Student: The target is a nicotinamidase-related amidase from Desulfobotulus: MNTFLASPCLVVVDVQQRLLTAMEDAQSLVDRCARVIRGAKLLNIPLCFFDQNPHGLGPVLPELRFLASEAPLFTKQHFGGHRHGFFRNWLAENHAGDILICGIEAHVCVAQTAMGLAGDGFRVHVAMDAVASRKSADKEAGLLRMQAFGVFPACVEGLLFEAMGRADVPEFKDFLEIVK

The starting design is a 64-residue minibinder: DSEEEREELREQLRKFFEAQIEYFERMLEKHGGDEEAVEYLREQLRDFLEIFEYYLEIVEEEEQ

Structure prediction before any mutation:
Amino acid sequence: MNTFLASPCLVVVDVQQRLLTAMEDAQSLVDRCARVIRGAKLLNIPLCFFDQNPHGLGPVLPELRFLASEAPLFTKQHFGGHRHGFFRNWLAENHAGDILICGIEAHVCVAQTAMGLAGDGFRVHVAMDAVASRKSADKEAGLLRMQAFGVFPACVEGLLFEAMGRADVPEFKDFLEIVK
Amino acid sequence: DSEEEREELREQLRKFFEAQIEYFERMLEKHGGDEEAVEYLREQLRDFLEIFEYYLEIVEEEEQ
């Protein structure tokens, strides 16, 4: 197992129905999140969902949620998910080293979760093409802030190829269908 | 066709419910002697049940 990611876990942040209606390119975000979720499933990367105030903001988009029905859901009222106790236990159970993050909003819940985990010693990677904000300028500010804090900017395809690591295994054909 | 799609959605919803409840049970077994953790679990369970009902309504609304 010679990958650049050590015990990776995927965290899908707040991709909720009512938040999505305010995003500029919601369909592109949803498509990218679906790819990373499918890739994580194929590669046996543990994944979880967060939602924020689901009574007010609606559920995680069913189209994404049910790609990984057995993945846990952690409900939060704090913007950052990093201190959610059951989430922290889940990370420990999976021996998490590298954290892959996607979702919304890039400059709020994604940023606070990513920076909080980086501050706690995890290697955190943000999939820049699988995050969104209501305004593109806010997304850019969030990405710059995360990078300055030690979060590694990445993209869905790059992270999945890092996790896959090699092309000479049976899973590679299915992998290519996910990323292309 | 539509009935098959609806049944598939119900199965995915069942899987979601079962997996989440099993996770809460593990957390209760592991941390149930801690009053603060139990209160946190109670809050998480309440939120989960609301979300489950929301998904259930979506599945039922796609019925004609």

Where do they meet?

Tutor: The binder lays two helices across the target. Its first helix runs from the target's Phe66 and Ser69, past Leu73, to Phe86, Asn89 and Glu93. Its second reaches the target's His84, Thr75, Pro54 and Pro59. Every structure and outcome here is a computed prediction, with no laboratory measurement behind it. Each step is compared with the current lead, initially the starting design.

Student: Could Y54L boost binding to the target?

Tutor: No, predicted binding stays about level. The binder's Tyr54, on the second helix, rests against the target's Gly58 and Pro59, while leucine lies against Pro54 and Pro59. The binder's Gln20 also switches backbone hydrogen bonds, from the target's Leu73 to Ser69 and Ala71. The gains and losses seem to cancel, and the lead is unchanged.

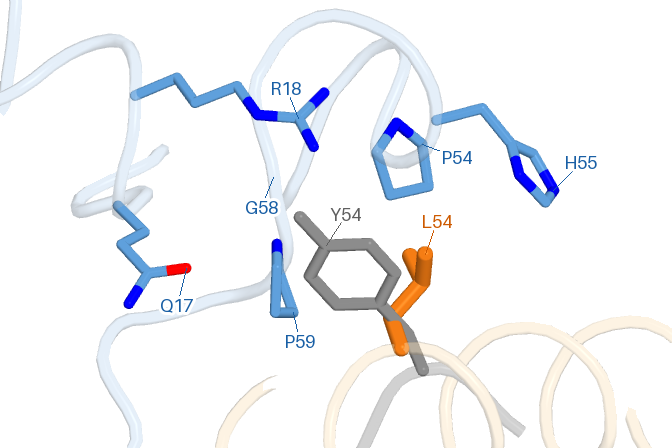
Y54L near the target's Pro54, Gly58 and Pro59, with the old side chain gray, the new one orange and target residues blue. Each close-up shows one of several predicted models, with close polar atoms joined by dashes; the discussion ignores those that don't recur across predictions.

Student: Should F16W be considered a gain-of-binding variant?

Tutor: No, it is predicted to lose binding badly. Phe16, on the binder's first helix, nestles against the target's Arg65, Phe66 and Leu73. With tryptophan, no reliable bound arrangement emerges. The larger double ring may not fit there, so Phe16 stays.

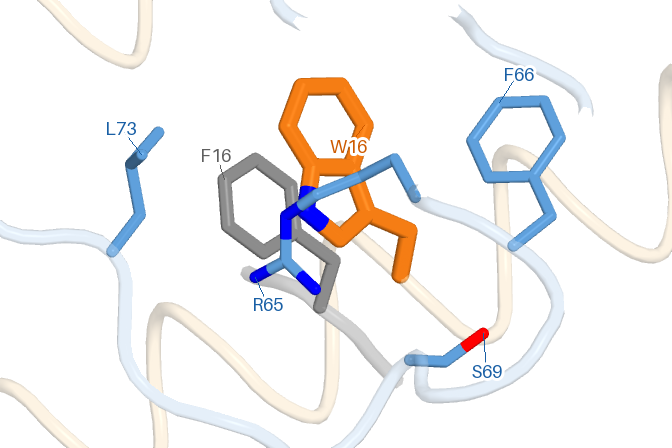
F16W beside the target's Arg65, Phe66, Ser69 and Leu73.

Student: How do Q12D and F24Y together affect recognition of the target?

Tutor: Predicted recognition looks essentially the same. On the binder's first helix, Asp12 keeps glutamine's contact with the target's Phe66 and its hydrogen bond to Ser69. Tyr24 leans on the target's Phe86 as phenylalanine does. Both replacements appear to do the old jobs, and neither is adopted.

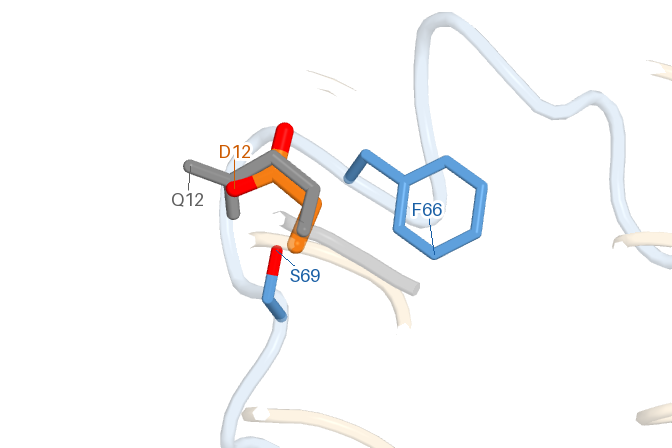
Q12D beside the target's Phe66 and Ser69.

Student: Does Y40L impair binding?

Tutor: No, it greatly improves predicted binding and becomes the current lead. Tyr40, on the binder's second helix, touches the target's His84 and Phe86 and hydrogen-bonds to His84 and the Gly85 backbone. Leucine gives up those bonds but fits against all three residues. Elsewhere, the binder's Gln44 settles against the target's Thr75 and its Glu50 bonds to the target's His55, while its Phe24 leaves Phe86.

A compact hydrophobic side chain may let the helix seat better. Hydrogen bonds at an interface replace bonds to water, so losing them need not cost much.

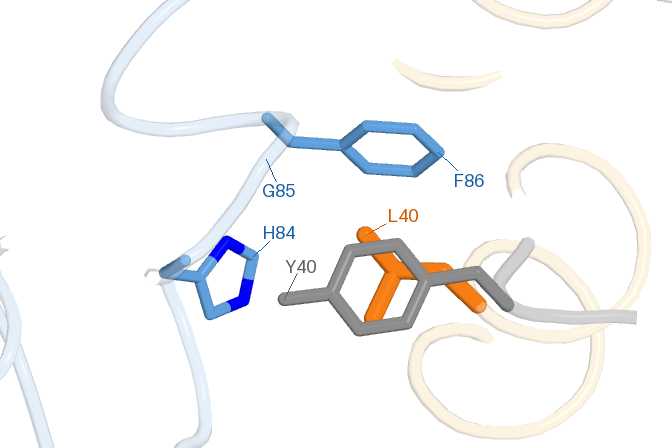
Y40L against the target's His84, Gly85 and Phe86.

Student: Is I58V better, worse or the same as the current lead?

Tutor: About the same, by prediction. Ile58, late in the binder's second helix, only grazes the target's Gln17 and Pro62, and the shorter valine makes no lasting contact. The binder's Tyr54 gains a hydrogen bond to the target's Gln17, while its Ile51 loses touch with Leu73. Position 58 seems to contribute little, and isoleucine stays.

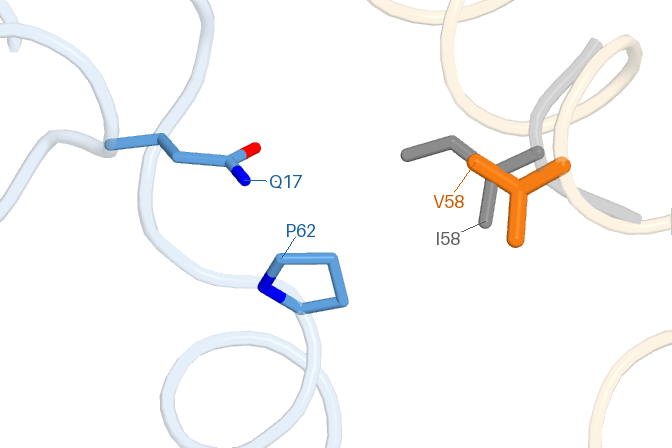
I58V near the target's Gln17 and Pro62.

Student: Would R26N be a step backward?

Tutor: Yes, predicted binding worsens. Arg26, on the binder's first helix, forms a salt bridge with the target's Glu93. Asparagine is shorter and uncharged, and finds no stable partner. The binder's Leu13 and Gln20 also stop packing against the target's Phe66 and Leu73, respectively, suggesting that the bridge helps hold the whole helix in place. Arg26 is kept.

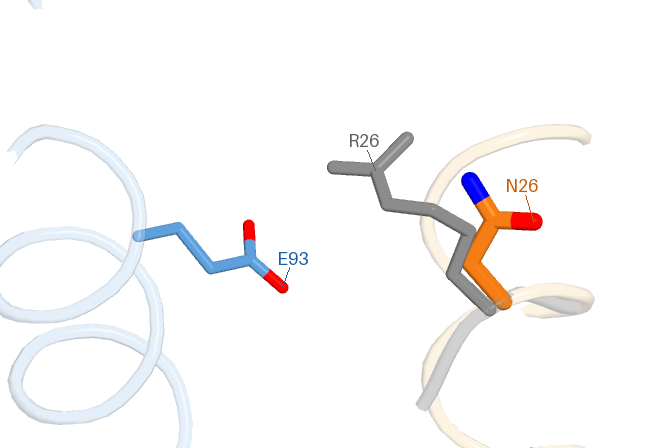
R26N opposite the target's Glu93.

Student: Could A19R strengthen binding?

Tutor: No, it is predicted to reduce binding sharply. Ala19, on the binder's first helix, sits against the target's Glu70. An arginine might seem a natural partner for that acid, but the variant yields no dependable complex. There is probably too little room for so long a side chain, and alanine remains.

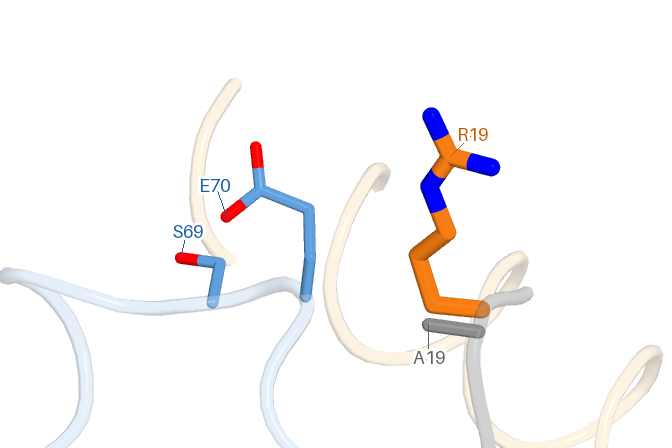
A19R beside the target's Ser69 and Glu70.

Student: Does combining Q12M with L40Y give a gain-of-binding variant?

Tutor: No, the predicted loss is large, with no trustworthy bound structure. Methionine cannot reproduce the hydrogen bond from the binder's Gln12 to the target's Ser69, and tyrosine undoes leucine's fit against the target's His84, Gly85 and Phe86. The reversal plausibly contributes, but the starting design does form a modelled complex with Tyr40, and Met12 has no separate test. The blame cannot be divided, and both are dropped.

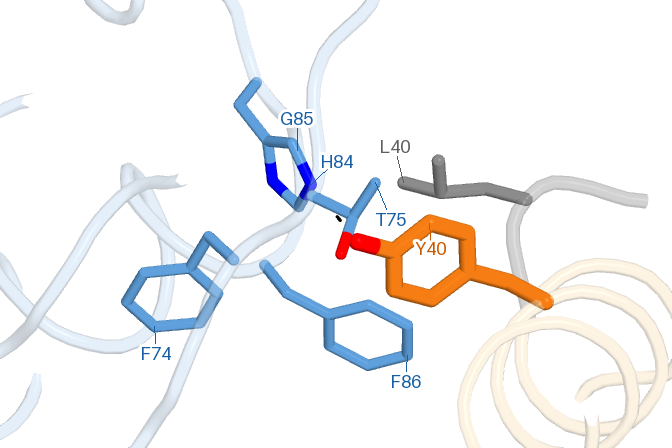
L40Y among the target's Phe74, Thr75, His84, Gly85 and Phe86.

Student: Help me understand what F16I with D47A does to recognition.

Tutor: It looks essentially unchanged in the prediction. The binder's Ile16 keeps phenylalanine's contacts with the target's Arg65, Phe66 and Ser69, though it misses Leu73. On the second helix, Ala47 touches the target's Thr75 just as aspartate does. Among the shifts elsewhere, the binder's Val59 picks up the target's Phe66.

At least in this pairing, position 16 needs no aromatic ring and position 47 needs no charge. The lead stays as it is.

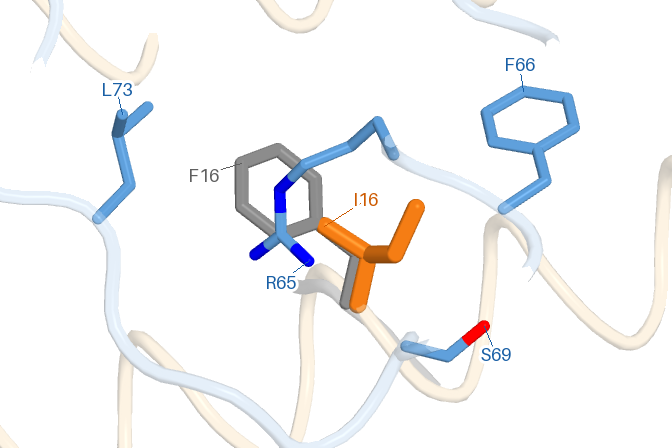
F16I beside the target's Arg65, Phe66, Ser69 and Leu73.

Student: Does Y54L impair binding when made in the current lead?

Tutor: Yes, predicted binding is impaired. Either side chain touches the target's Pro59, so the local contact doesn't explain it. Farther away, the binder's Gln20 shifts its packing from the target's Leu73 to Pro72, its His31 loses a hydrogen bond to Asn89, and its Leu40 slips off His84. Tyrosine may help maintain the seating that comes with Leu40, so a substitution that is neutral in one design can be costly in another. Tyr54 stays.

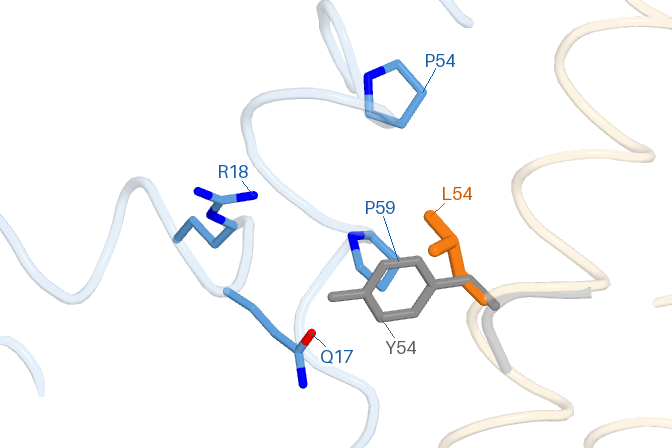
Y54L near the target's Gln17, Arg18, Pro54 and Pro59.

Student: Is the variant with F24Y and H31F better, worse or the same?

Tutor: Better in the prediction, and both pass into the current lead. On the binder's first helix, Phe24 has no persistent target contact, and Tyr24 merely brushes the target's Leu73. His31 hydrogen-bonds to the target's Asn89, whereas Phe31 packs against it.

A nonpolar ring may cover that edge of the site better than an exposed hydrogen bond secures it. Still, neither substitution appears alone, and the earlier F24Y has a different partner and background, so the credit belongs to the pair.

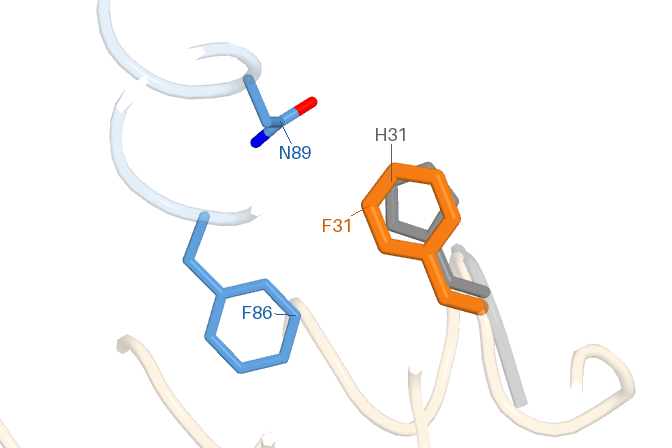
H31F near the target's Phe86 and Asn89.

Student: Would I58M set the binder back?

Tutor: No, the prediction is more like standing still. The binder's Ile58 only skims the target's Pro62, and the longer, flexible methionine rests properly against it. That contact at the rim apparently adds little, so it is not carried forward.

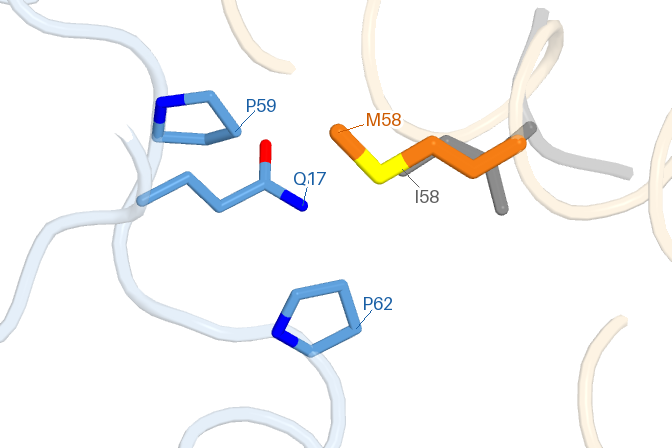
I58M near the target's Gln17, Pro59 and Pro62.

Student: Could S2A with Q12D boost binding?

Tutor: No, binding is expected to stay level. Position 2, at the binder's tip, makes no regular target contact as serine or alanine. The binder's Asp12 packs less against the target's Ser69 than glutamine does, but preserves the hydrogen bond to it and the contact with Phe66. Either polar side chain seems adequate, and the lead is unchanged.

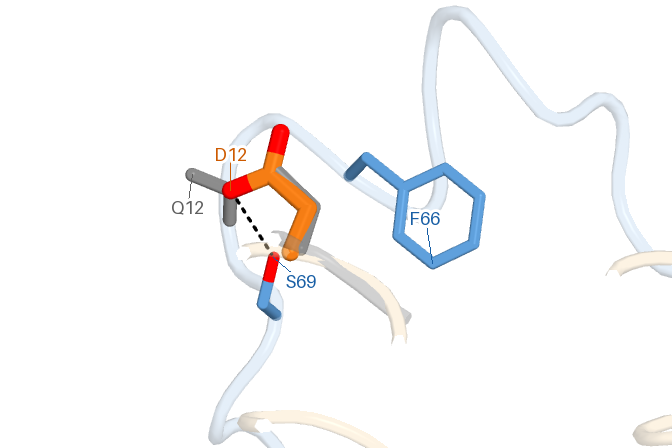
Q12D next to the target's Phe66 and Ser69.

Student: Should I58R count as a gain-of-binding variant?

Tutor: No, its predicted effect is neutral. The binder trades a glancing contact with the target's Pro62 for an equally faint one with Gln17. Arginine can probably keep its charge in water at this edge. Ile58 is retained.

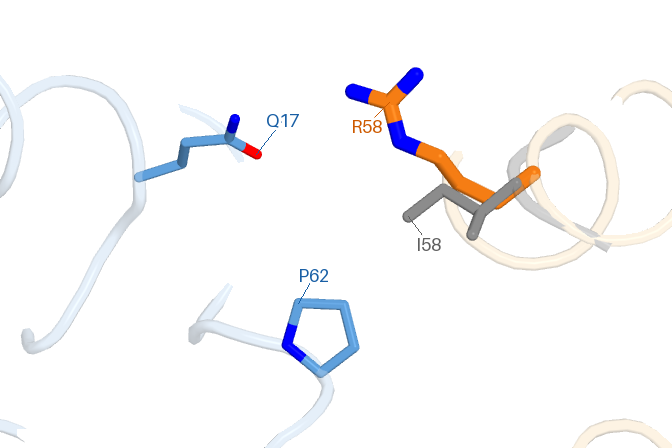
I58R near the target's Gln17 and Pro62.

Student: I wonder how E50K with I51L affects recognition.

Tutor: Predicted recognition suffers. On the binder's second helix, Glu50 hydrogen-bonds to the target's His55, while lysine only lies against it. The binder's Ile51 touches the target's Pro54 and Leu73, but leucine, which branches farther from the backbone, meets Pro59 instead. The lost bond, the displaced packing or both could be responsible. Neither substitution is kept.

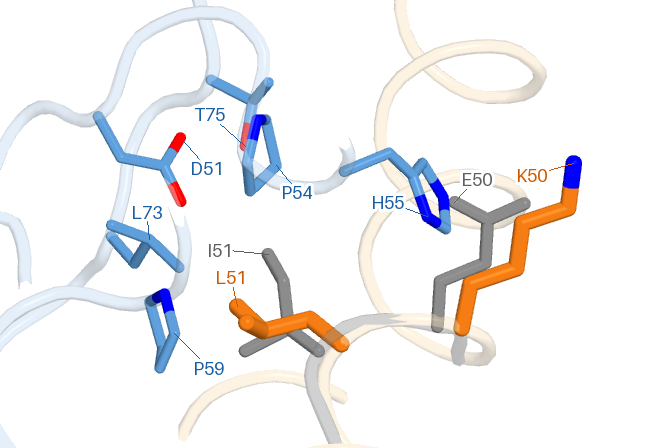
I51L and E50K near the target's Asp51, Pro54, His55, Pro59, Leu73 and Thr75.

Student: Does L13V with A19S impair binding?

Tutor: No, predicted binding is left intact. On the binder's first helix, Val13 still reaches the target's Phe66, as leucine does, and Ser19 takes alanine's place against the target's Glu70. Serine's tolerance, unlike arginine's, fits the idea that position 19 needs to be small. The lead does not change.

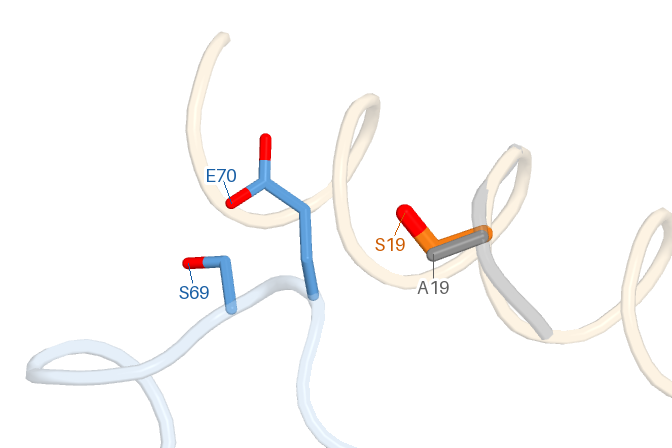
A19S beside the target's Ser69 and Glu70.

Student: Which design is best overall?

Tutor: The one carrying Y40L, F24Y and H31F. It is predicted to bind far better than the start, with a confidently modelled interface: DSEEEREELREQLRKFFEAQIEYYERMLEKFGGDEEAVELLREQLRDFLEIFEYYLEIVEEEEQ

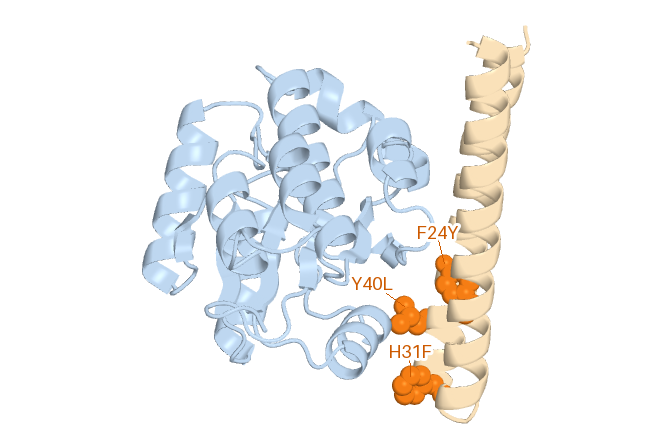
The whole final complex, with the target pale blue, the binder pale orange and side chains that differ from the start as orange spheres.

Student: What does this target want from a binder?

Tutor: The predictions favor hydrophobic cover around the target's Phe86, from the binder's Tyr23, Met27, Leu41 and Leu40, with leucine clearly preferred to tyrosine at 40. Around the target's Phe66, they favor nonpolar side chains at binder positions 13 and 16, where somewhat smaller ones are tolerated. The binder's Tyr54 is worth keeping against the target's Pro59, as is the combination of Tyr24 and Phe31. Its Gln20, Gln44 and Tyr55 bond to the target's backbone, though no step tests them.

Among the polar contacts, they favor the binder's Arg26 facing the target's Glu93, a hydrogen-bonding residue at 12 facing Ser69, and Glu50 facing His55 with Ile51 alongside, although the evidence for these last three positions comes from paired substitutions. Binder position 58 accepts varied side chains without benefit. The predictions argue against tryptophan at 16, a long side chain such as arginine at 19, and giving up the salt bridge at 26.